Interviewer: The target is S-adenosylmethionine decarboxylase proenzyme from Chlamydiota: MEIENINKKNKEILSYDFFGKHLLANYIDCSFEALIDFKKLEEVIKKGCIAAKATVLDYKSQIFQPNNGFSMIVLLSESHASIHTYPEHKSCFIDFFTCGTTCQPQNFNDILQNFLKPKVIKQKIFLRENQIEEEHFQRK

The starting antibody Fv, numbered sequentially along each chain, is: VH: QVQLQQSGPELVRPGVSVKISCKGSGYTFTNYFIHWVKQSHAESLEWIGVIYPGDGETNYNQKFKDKATMTVDISSSTAYLELARLTSEDSAIYYCAREDIYKDVMDYWGQGTLVTVSS VL: DIVMTQTPKFLLVSAGDKVTITCKASQSVYFEVTWYQQKPGQSPKLLIYYSFVQFAGVPDRFTGSGYGTDFTFTISTVQAEDLAVYFCQQSESSPYTFGGGTKVEIK

In silico complex, binder last:
């Protein structure tokens, strides 16, 4: 099954296992000043991805009125990262999903925590692999 | 393999100019900034500035603005540092180093170019 | 310009000892601190960036920590090949600035 392209080896099929780590986090009671420092926050998110050993390919961000919510999506070679902030609640939702085993999602989390300074973090890491368990949800 | 190969040592007289080269290989040259750093002695590193090969845009340490000129030649994957009106205070080892365009981190350095200014 | 005050300037240690080097920034640089190793006759080599992130291929004995103004670089069990000058550097604000270096010698 699986193979790594160490960039200098320039081979080989790489067949990655169908496997990923998905960090979902809610940051609660963050620094309001950090949440609205959009230029720095954008930089911190990109550097958080790099700290996690991910490769940034592109990104898009948007500020939403009237509450100055900030949304950002980062395309990674390894999948994606995203943030959605709610300054009026001093809170944000964070996704960090990477395929393979080389990325270090805790480093992403550590970089963002140092800047946003949440007092409460609610998070889980899900392993995504060949088996997918259905979650109960309500259709409308 | 990533490599930054710099031009050889320069022994020059005061008042002239020198131009140092830094050739990048083993990576896509336009995906990385090129930094220049001066080392006057073992414990003295000074950042000269950075150049983006894609458009030639530069950012200089103000200390070196009137001393140094950074340029690039994309076709040869080579960055240049020109030092003007040399004095003995310009005698140093000069390094180039690359930075990924998102990182703000100099990850690979050239071997250094010794410039000696003597009368 | 942000001043990076690096201490100590010199360490003489035995193999197996723990080495600790500190850098203090004159204003907050967040996590934007990089640590380099420069062995005799060589160019600087990147060890640690973003205060704590190890560069590829760097042995686990090299670690970093800190946020804001106070930063620490540690070699947990120093080895003979670790004889070098170590530098911190900030990249939060232009111009980038370096600490004054720490020479580590092994007796």

Designer: All structures here, and all verdicts on whether a mutation helps binding, come from computation rather than measurement.

Interviewer: The first variant changes Y to E at position 30 of the light chain, in CDR-L1. What happens?

Designer: Predicted affinity is far lower. In the starting design, our template, light Y30 rests against target K40 and F115. Glutamate could in principle pair with that lysine, but the variant has no reliably modelled binding position, which suggests that a charge cannot replace the ring's broad surface.

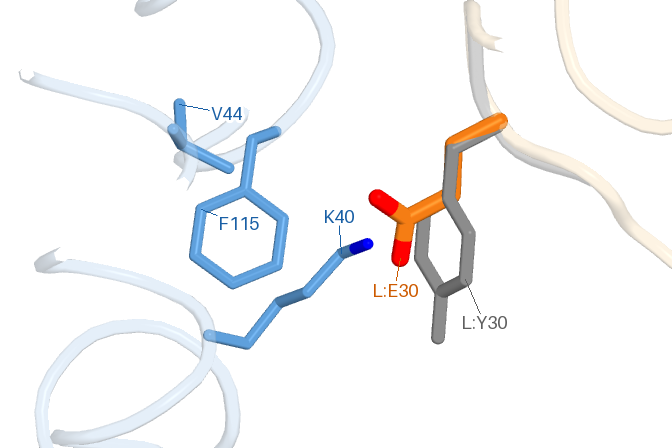
Light Y to E at position 30, overlaid on the template's pose, with the old side chain gray, the new one orange and target K40, V44 and F115 blue. The close-ups each come from a single predicted structure, whose polar contacts are dashed; the discussion ignores those that don't recur across predictions.

Interviewer: What about E to W at light position 32, in the same loop?

Designer: The predicted effect is strongly negative. Light E32 lies against target K47 and forms a salt bridge with it, despite the like charge of target E43 nearby. Tryptophan removes the bridge and adds bulk. Either could matter, but the new complex is too uncertain to tell.

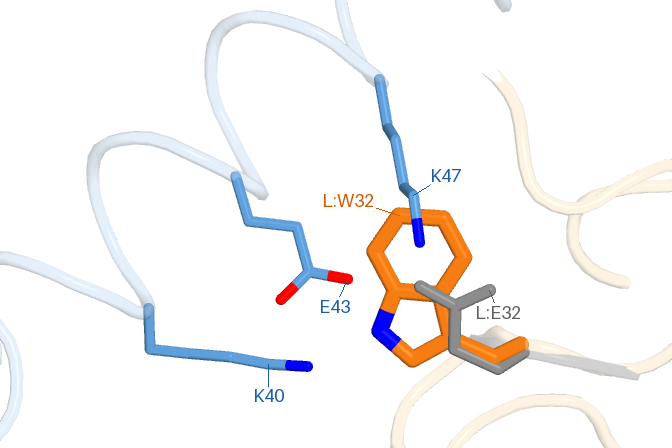
Light E to W at position 32, overlaid on the template's pose, with target K40, E43 and K47.

Interviewer: And between those two, F to L at light position 31?

Designer: That is predicted to be very harmful. Light F31 nestles against V44, K47 and I111 on the target's helices. Leucine is also hydrophobic, but smaller and branched, so it may fill that space poorly. No dependable placement emerges to confirm this.

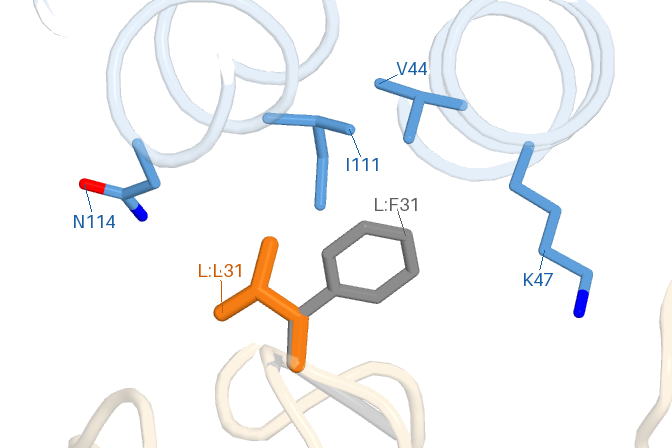
Light F to L at position 31, overlaid on the template's pose, with target V44, K47, I111 and N114.

Interviewer: How does Y to D at light position 30 fare?

Designer: It is far inferior by the score. The ring that meets target K40 and F115 is gone, and the binding arrangement is again unresolved. With both acidic residues faring badly, I infer that packing matters more here than matching the lysine's charge.

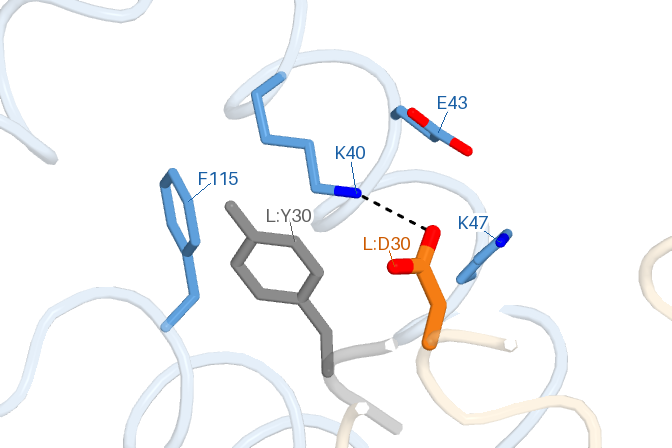
Light Y to D at position 30, with target K40, E43, K47 and F115.

Interviewer: In CDR-L2, what does Q to L at light position 54 do?

Designer: The modelled interaction gets much weaker. Light Q54 hydrogen-bonds to target K53 through its backbone, which leucine could also do, so that contact doesn't explain the loss. The variant yields no trustworthy complex to inspect.

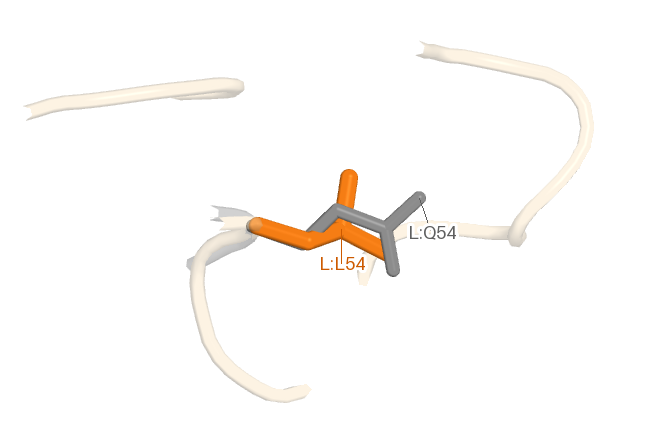
Light Q to L at position 54, overlaid on the template's pose, with no target residue near enough to draw.

Interviewer: On the heavy chain, what comes of I to K at position 101, in CDR-H3?

Designer: The predicted effect is positive, and this variant becomes the template. A hydrophobic side chain gives way to a flexible, positively charged one, but neither touches the target consistently. The contacts leave the gain unexplained.

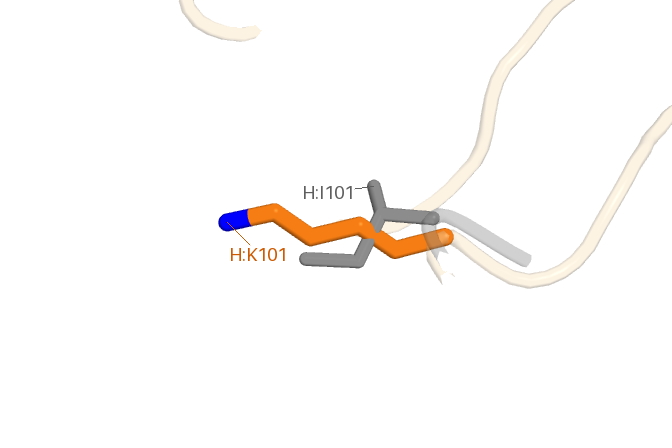
Heavy I to K at position 101, with no target residue near enough to draw.

Interviewer: With heavy K101 in place, what about E to M at light position 32?

Designer: Predicted affinity is much lower. Methionine still lies against target K47 but cannot form glutamate's salt bridge, and heavy Y102 also loses contact with target V56. Since methionine and tryptophan both fare poorly, the negative charge is probably what this position needs, even with target E43 close by.

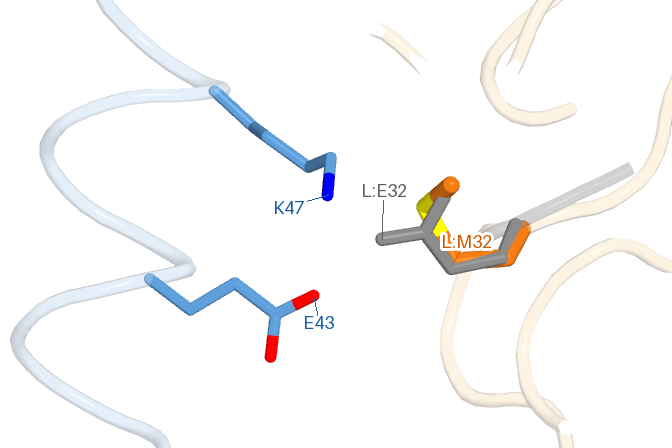
Light E to M at position 32, with target E43 and K47.

Interviewer: The next variant pairs two light mutations, Y to W at position 30 and Q to L at position 54. What is the result?

Designer: Together they are predicted to be very harmful. The antibody cannot be placed with any certainty, so the fate of the old contacts with target K40, F115 and K53 is unknown. Light L54 alone carries a large predicted penalty on the earlier template, so this says little about tryptophan at position 30.

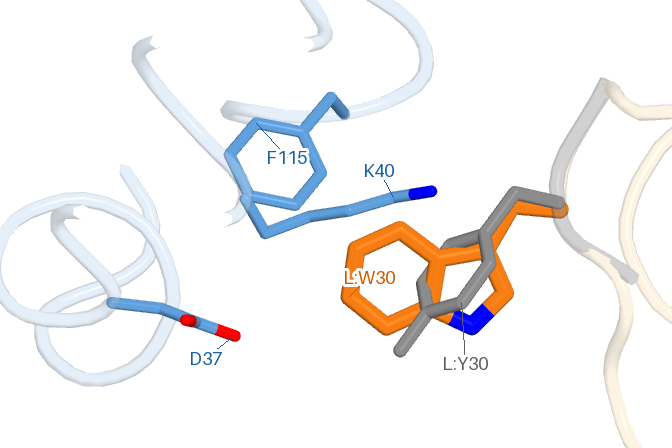
Light Y to W at position 30, with target D37, K40 and F115.

Interviewer: What follows from D to N at heavy position 104, in CDR-H3?

Designer: The modelled interaction gets weaker. Heavy D104 sits against target K47 in a salt bridge, close to target E43. Asparagine is similar in size but neutral, and only grazes those residues. As at light position 32, attraction to the lysine seems to outweigh repulsion from the glutamate.

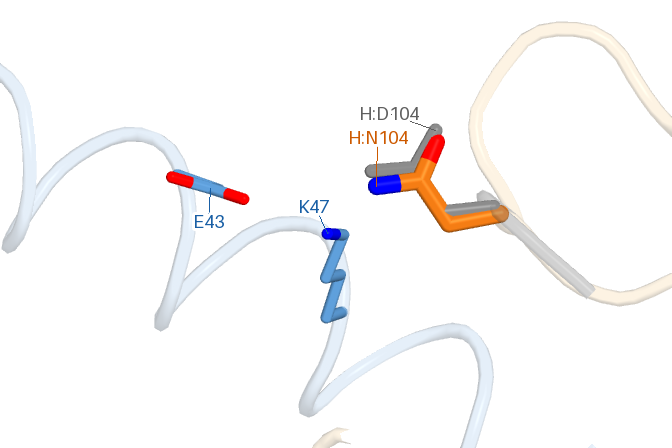
Heavy D to N at position 104, with target E43 and K47.

Interviewer: And F to I at light position 52, in CDR-L2?

Designer: That variant is inferior by the score. Light F52 spreads across N107, D110 and I111 on a target helix. Isoleucine keeps target D110 and I111 but loses N107, so the ring's longer reach is a plausible advantage.

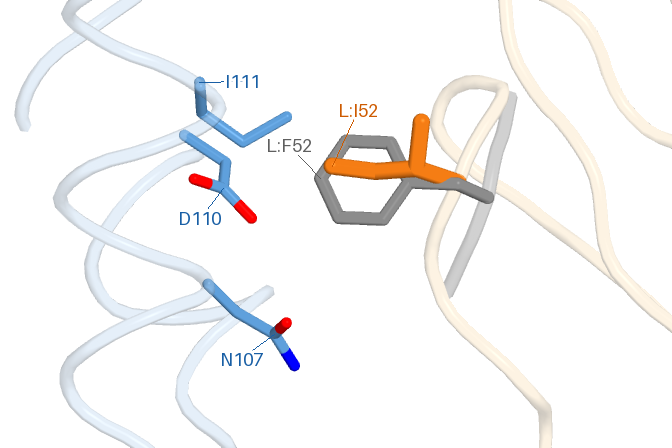
Light F to I at position 52, with target N107, D110 and I111.

Interviewer: How does D to E at heavy position 100, in CDR-H3, turn out?

Designer: Predicted affinity is higher, so heavy E100 joins K101 in the template. Aspartate has no lasting contact with the target, whereas glutamate, one carbon longer with the same charge, just brushes T55 in a target loop. The added reach may help, though so faint a contact is a thin explanation.

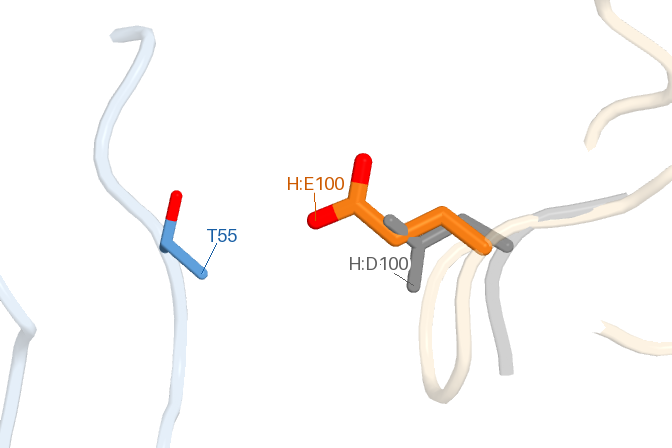
Heavy D to E at position 100, with target T55.

Interviewer: On this template, what does F to L at light position 31 give?

Designer: The predicted effect is again strongly negative. This time the new contacts are visible: leucine keeps target I111 and picks up N114, but loses V44 and K47. Heavy D104 and light E32 are also no longer close to target E43, yet any relief from repulsion is evidently not enough. The phenyl ring seems valuable because it spans the two helical stretches.

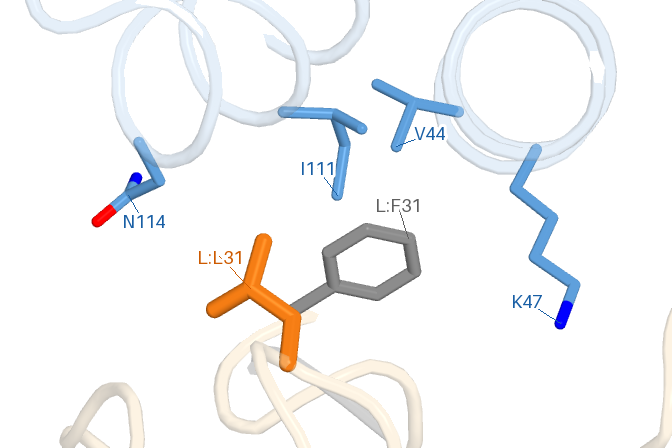
Light F to L at position 31, with target V44, K47, I111 and N114.

Interviewer: What if the light chain takes both F to E at position 31 and, in CDR-L2, Y to V at position 50?

Designer: The pair is far inferior by the score. In the template, light F31 covers target V44, K47 and I111, while light Y50 lies over target K47, I50 and A51. Putting a charge into this largely nonpolar patch and shrinking a neighbouring side chain could both be costly. No credible complex results, and the two effects cannot be separated.

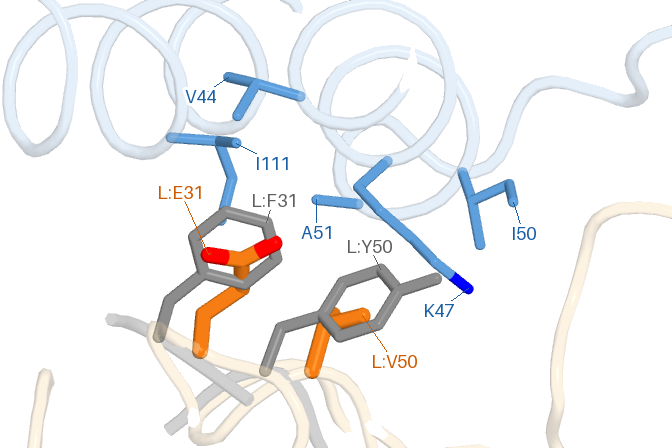
Light F to E at position 31 and Y to V at position 50, with target V44, K47, I50, A51 and I111.

Interviewer: How about Y to W at heavy position 102, in CDR-H3, with Y to W at light position 96, in CDR-L3?

Designer: The combination is predicted to be harmless but brings no clear gain, so the template stays. Heavy Y102 contacts target K46, V56 and Y59, and tryptophan keeps these while adding L57. Light position 96 has no regular contact with either ring. Touching more of the target does not necessarily raise predicted affinity.

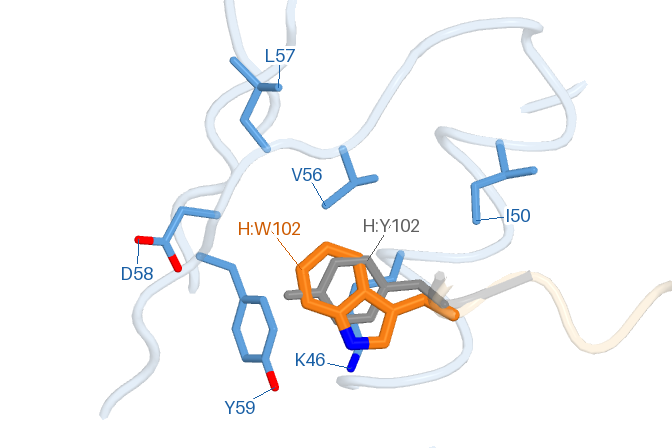
Heavy Y to W at position 102, with target K46, I50, V56, L57, D58 and Y59.

Interviewer: What happens with two heavy mutations, F to Y at position 33 in CDR-H1 and K to S at position 103 in CDR-H3?

Designer: The pair is predicted to be helpful, and both enter the template. Heavy position 33 gains a hydroxyl but has no persistent target contact before or after. Heavy S103 meets target I50 as the lysine does, and heavy D104 is no longer near the like charge of target E43. A small neutral residue may suit that hydrophobic neighbour better, but neither mutation can be credited alone.

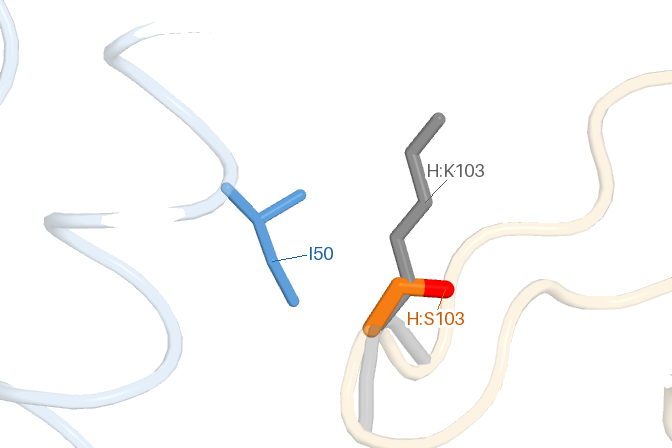
Heavy K to S at position 103, with target I50.

Interviewer: And Y to W at light position 50?

Designer: The modelled interaction gets weaker. Both rings contact target K47, I50, A51 and I111, but the surroundings change. Light Y30 gains a hydrogen bond to target D37, and light F52 reaches target N114. Against that, heavy S103 leaves target I50, light V53 leaves target A51, light Y49 loses a hydrogen bond to target K53, and heavy D104 is back near target E43. The larger ring may be pushing its neighbours out of place.

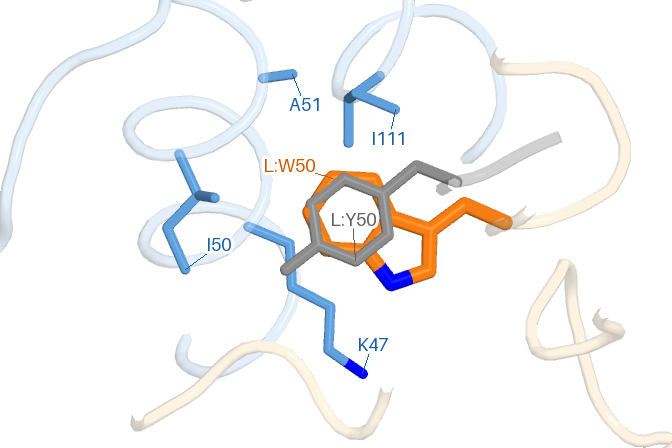
Light Y to W at position 50, with target K47, I50, A51 and I111.

Interviewer: Which design is best overall?

Designer: The template carrying heavy Y33, E100, K101 and S103, with the light chain unchanged. It is far superior to the start by the score, and its interface is predicted with confidence.

Its sequence is: VH: QVQLQQSGPELVRPGVSVKISCKGSGYTFTNYYIHWVKQSHAESLEWIGVIYPGDGETNYNQKFKDKATMTVDISSSTAYLELARLTSEDSAIYYCAREEKYSDVMDYWGQGTLVTVSS VL: DIVMTQTPKFLLVSAGDKVTITCKASQSVYFEVTWYQQKPGQSPKLLIYYSFVQFAGVPDRFTGSGYGTDFTFTISTVQAEDLAVYFCQQSESSPYTFGGGTKVEIK

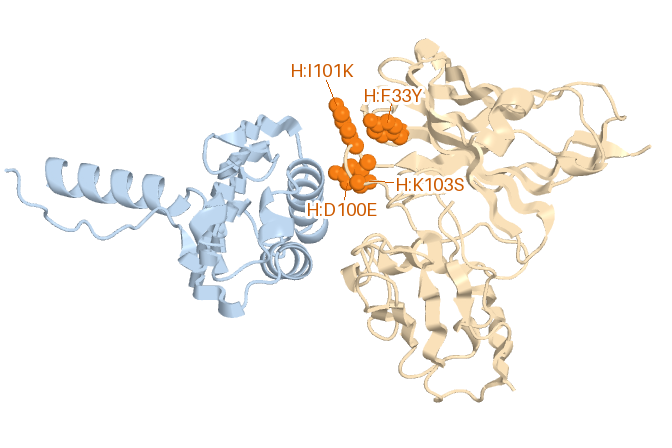
The whole final complex, with the target pale blue, the binder pale orange and side chains that differ from the start as orange spheres.

Interviewer: What does this target want from a binder?

Designer: The predictions favor aromatic light-chain residues across the target's helices: Y30 on K40 and F115, F31 between V44 and I111, Y50 over I50 and A51, and F52 against D110 and I111. They also favor negative charges at light 32 and heavy 104, both paired with target K47.

Around that core, heavy Y102 covers target K46, V56 and Y59, and tryptophan appears tolerated there. Light E92 forms a salt bridge with target K40, and light framework residues Y49 and Y67 hydrogen-bond to target K53 and the backbone of target N114, though no variant probes their importance.

The predictions argue against replacing those light-chain rings with acidic or smaller aliphatic residues, enlarging light Y50, neutralizing the partners of target K47, or putting leucine at light 54. They favor keeping that core and adjusting heavy-chain positions that have little direct contact with the target.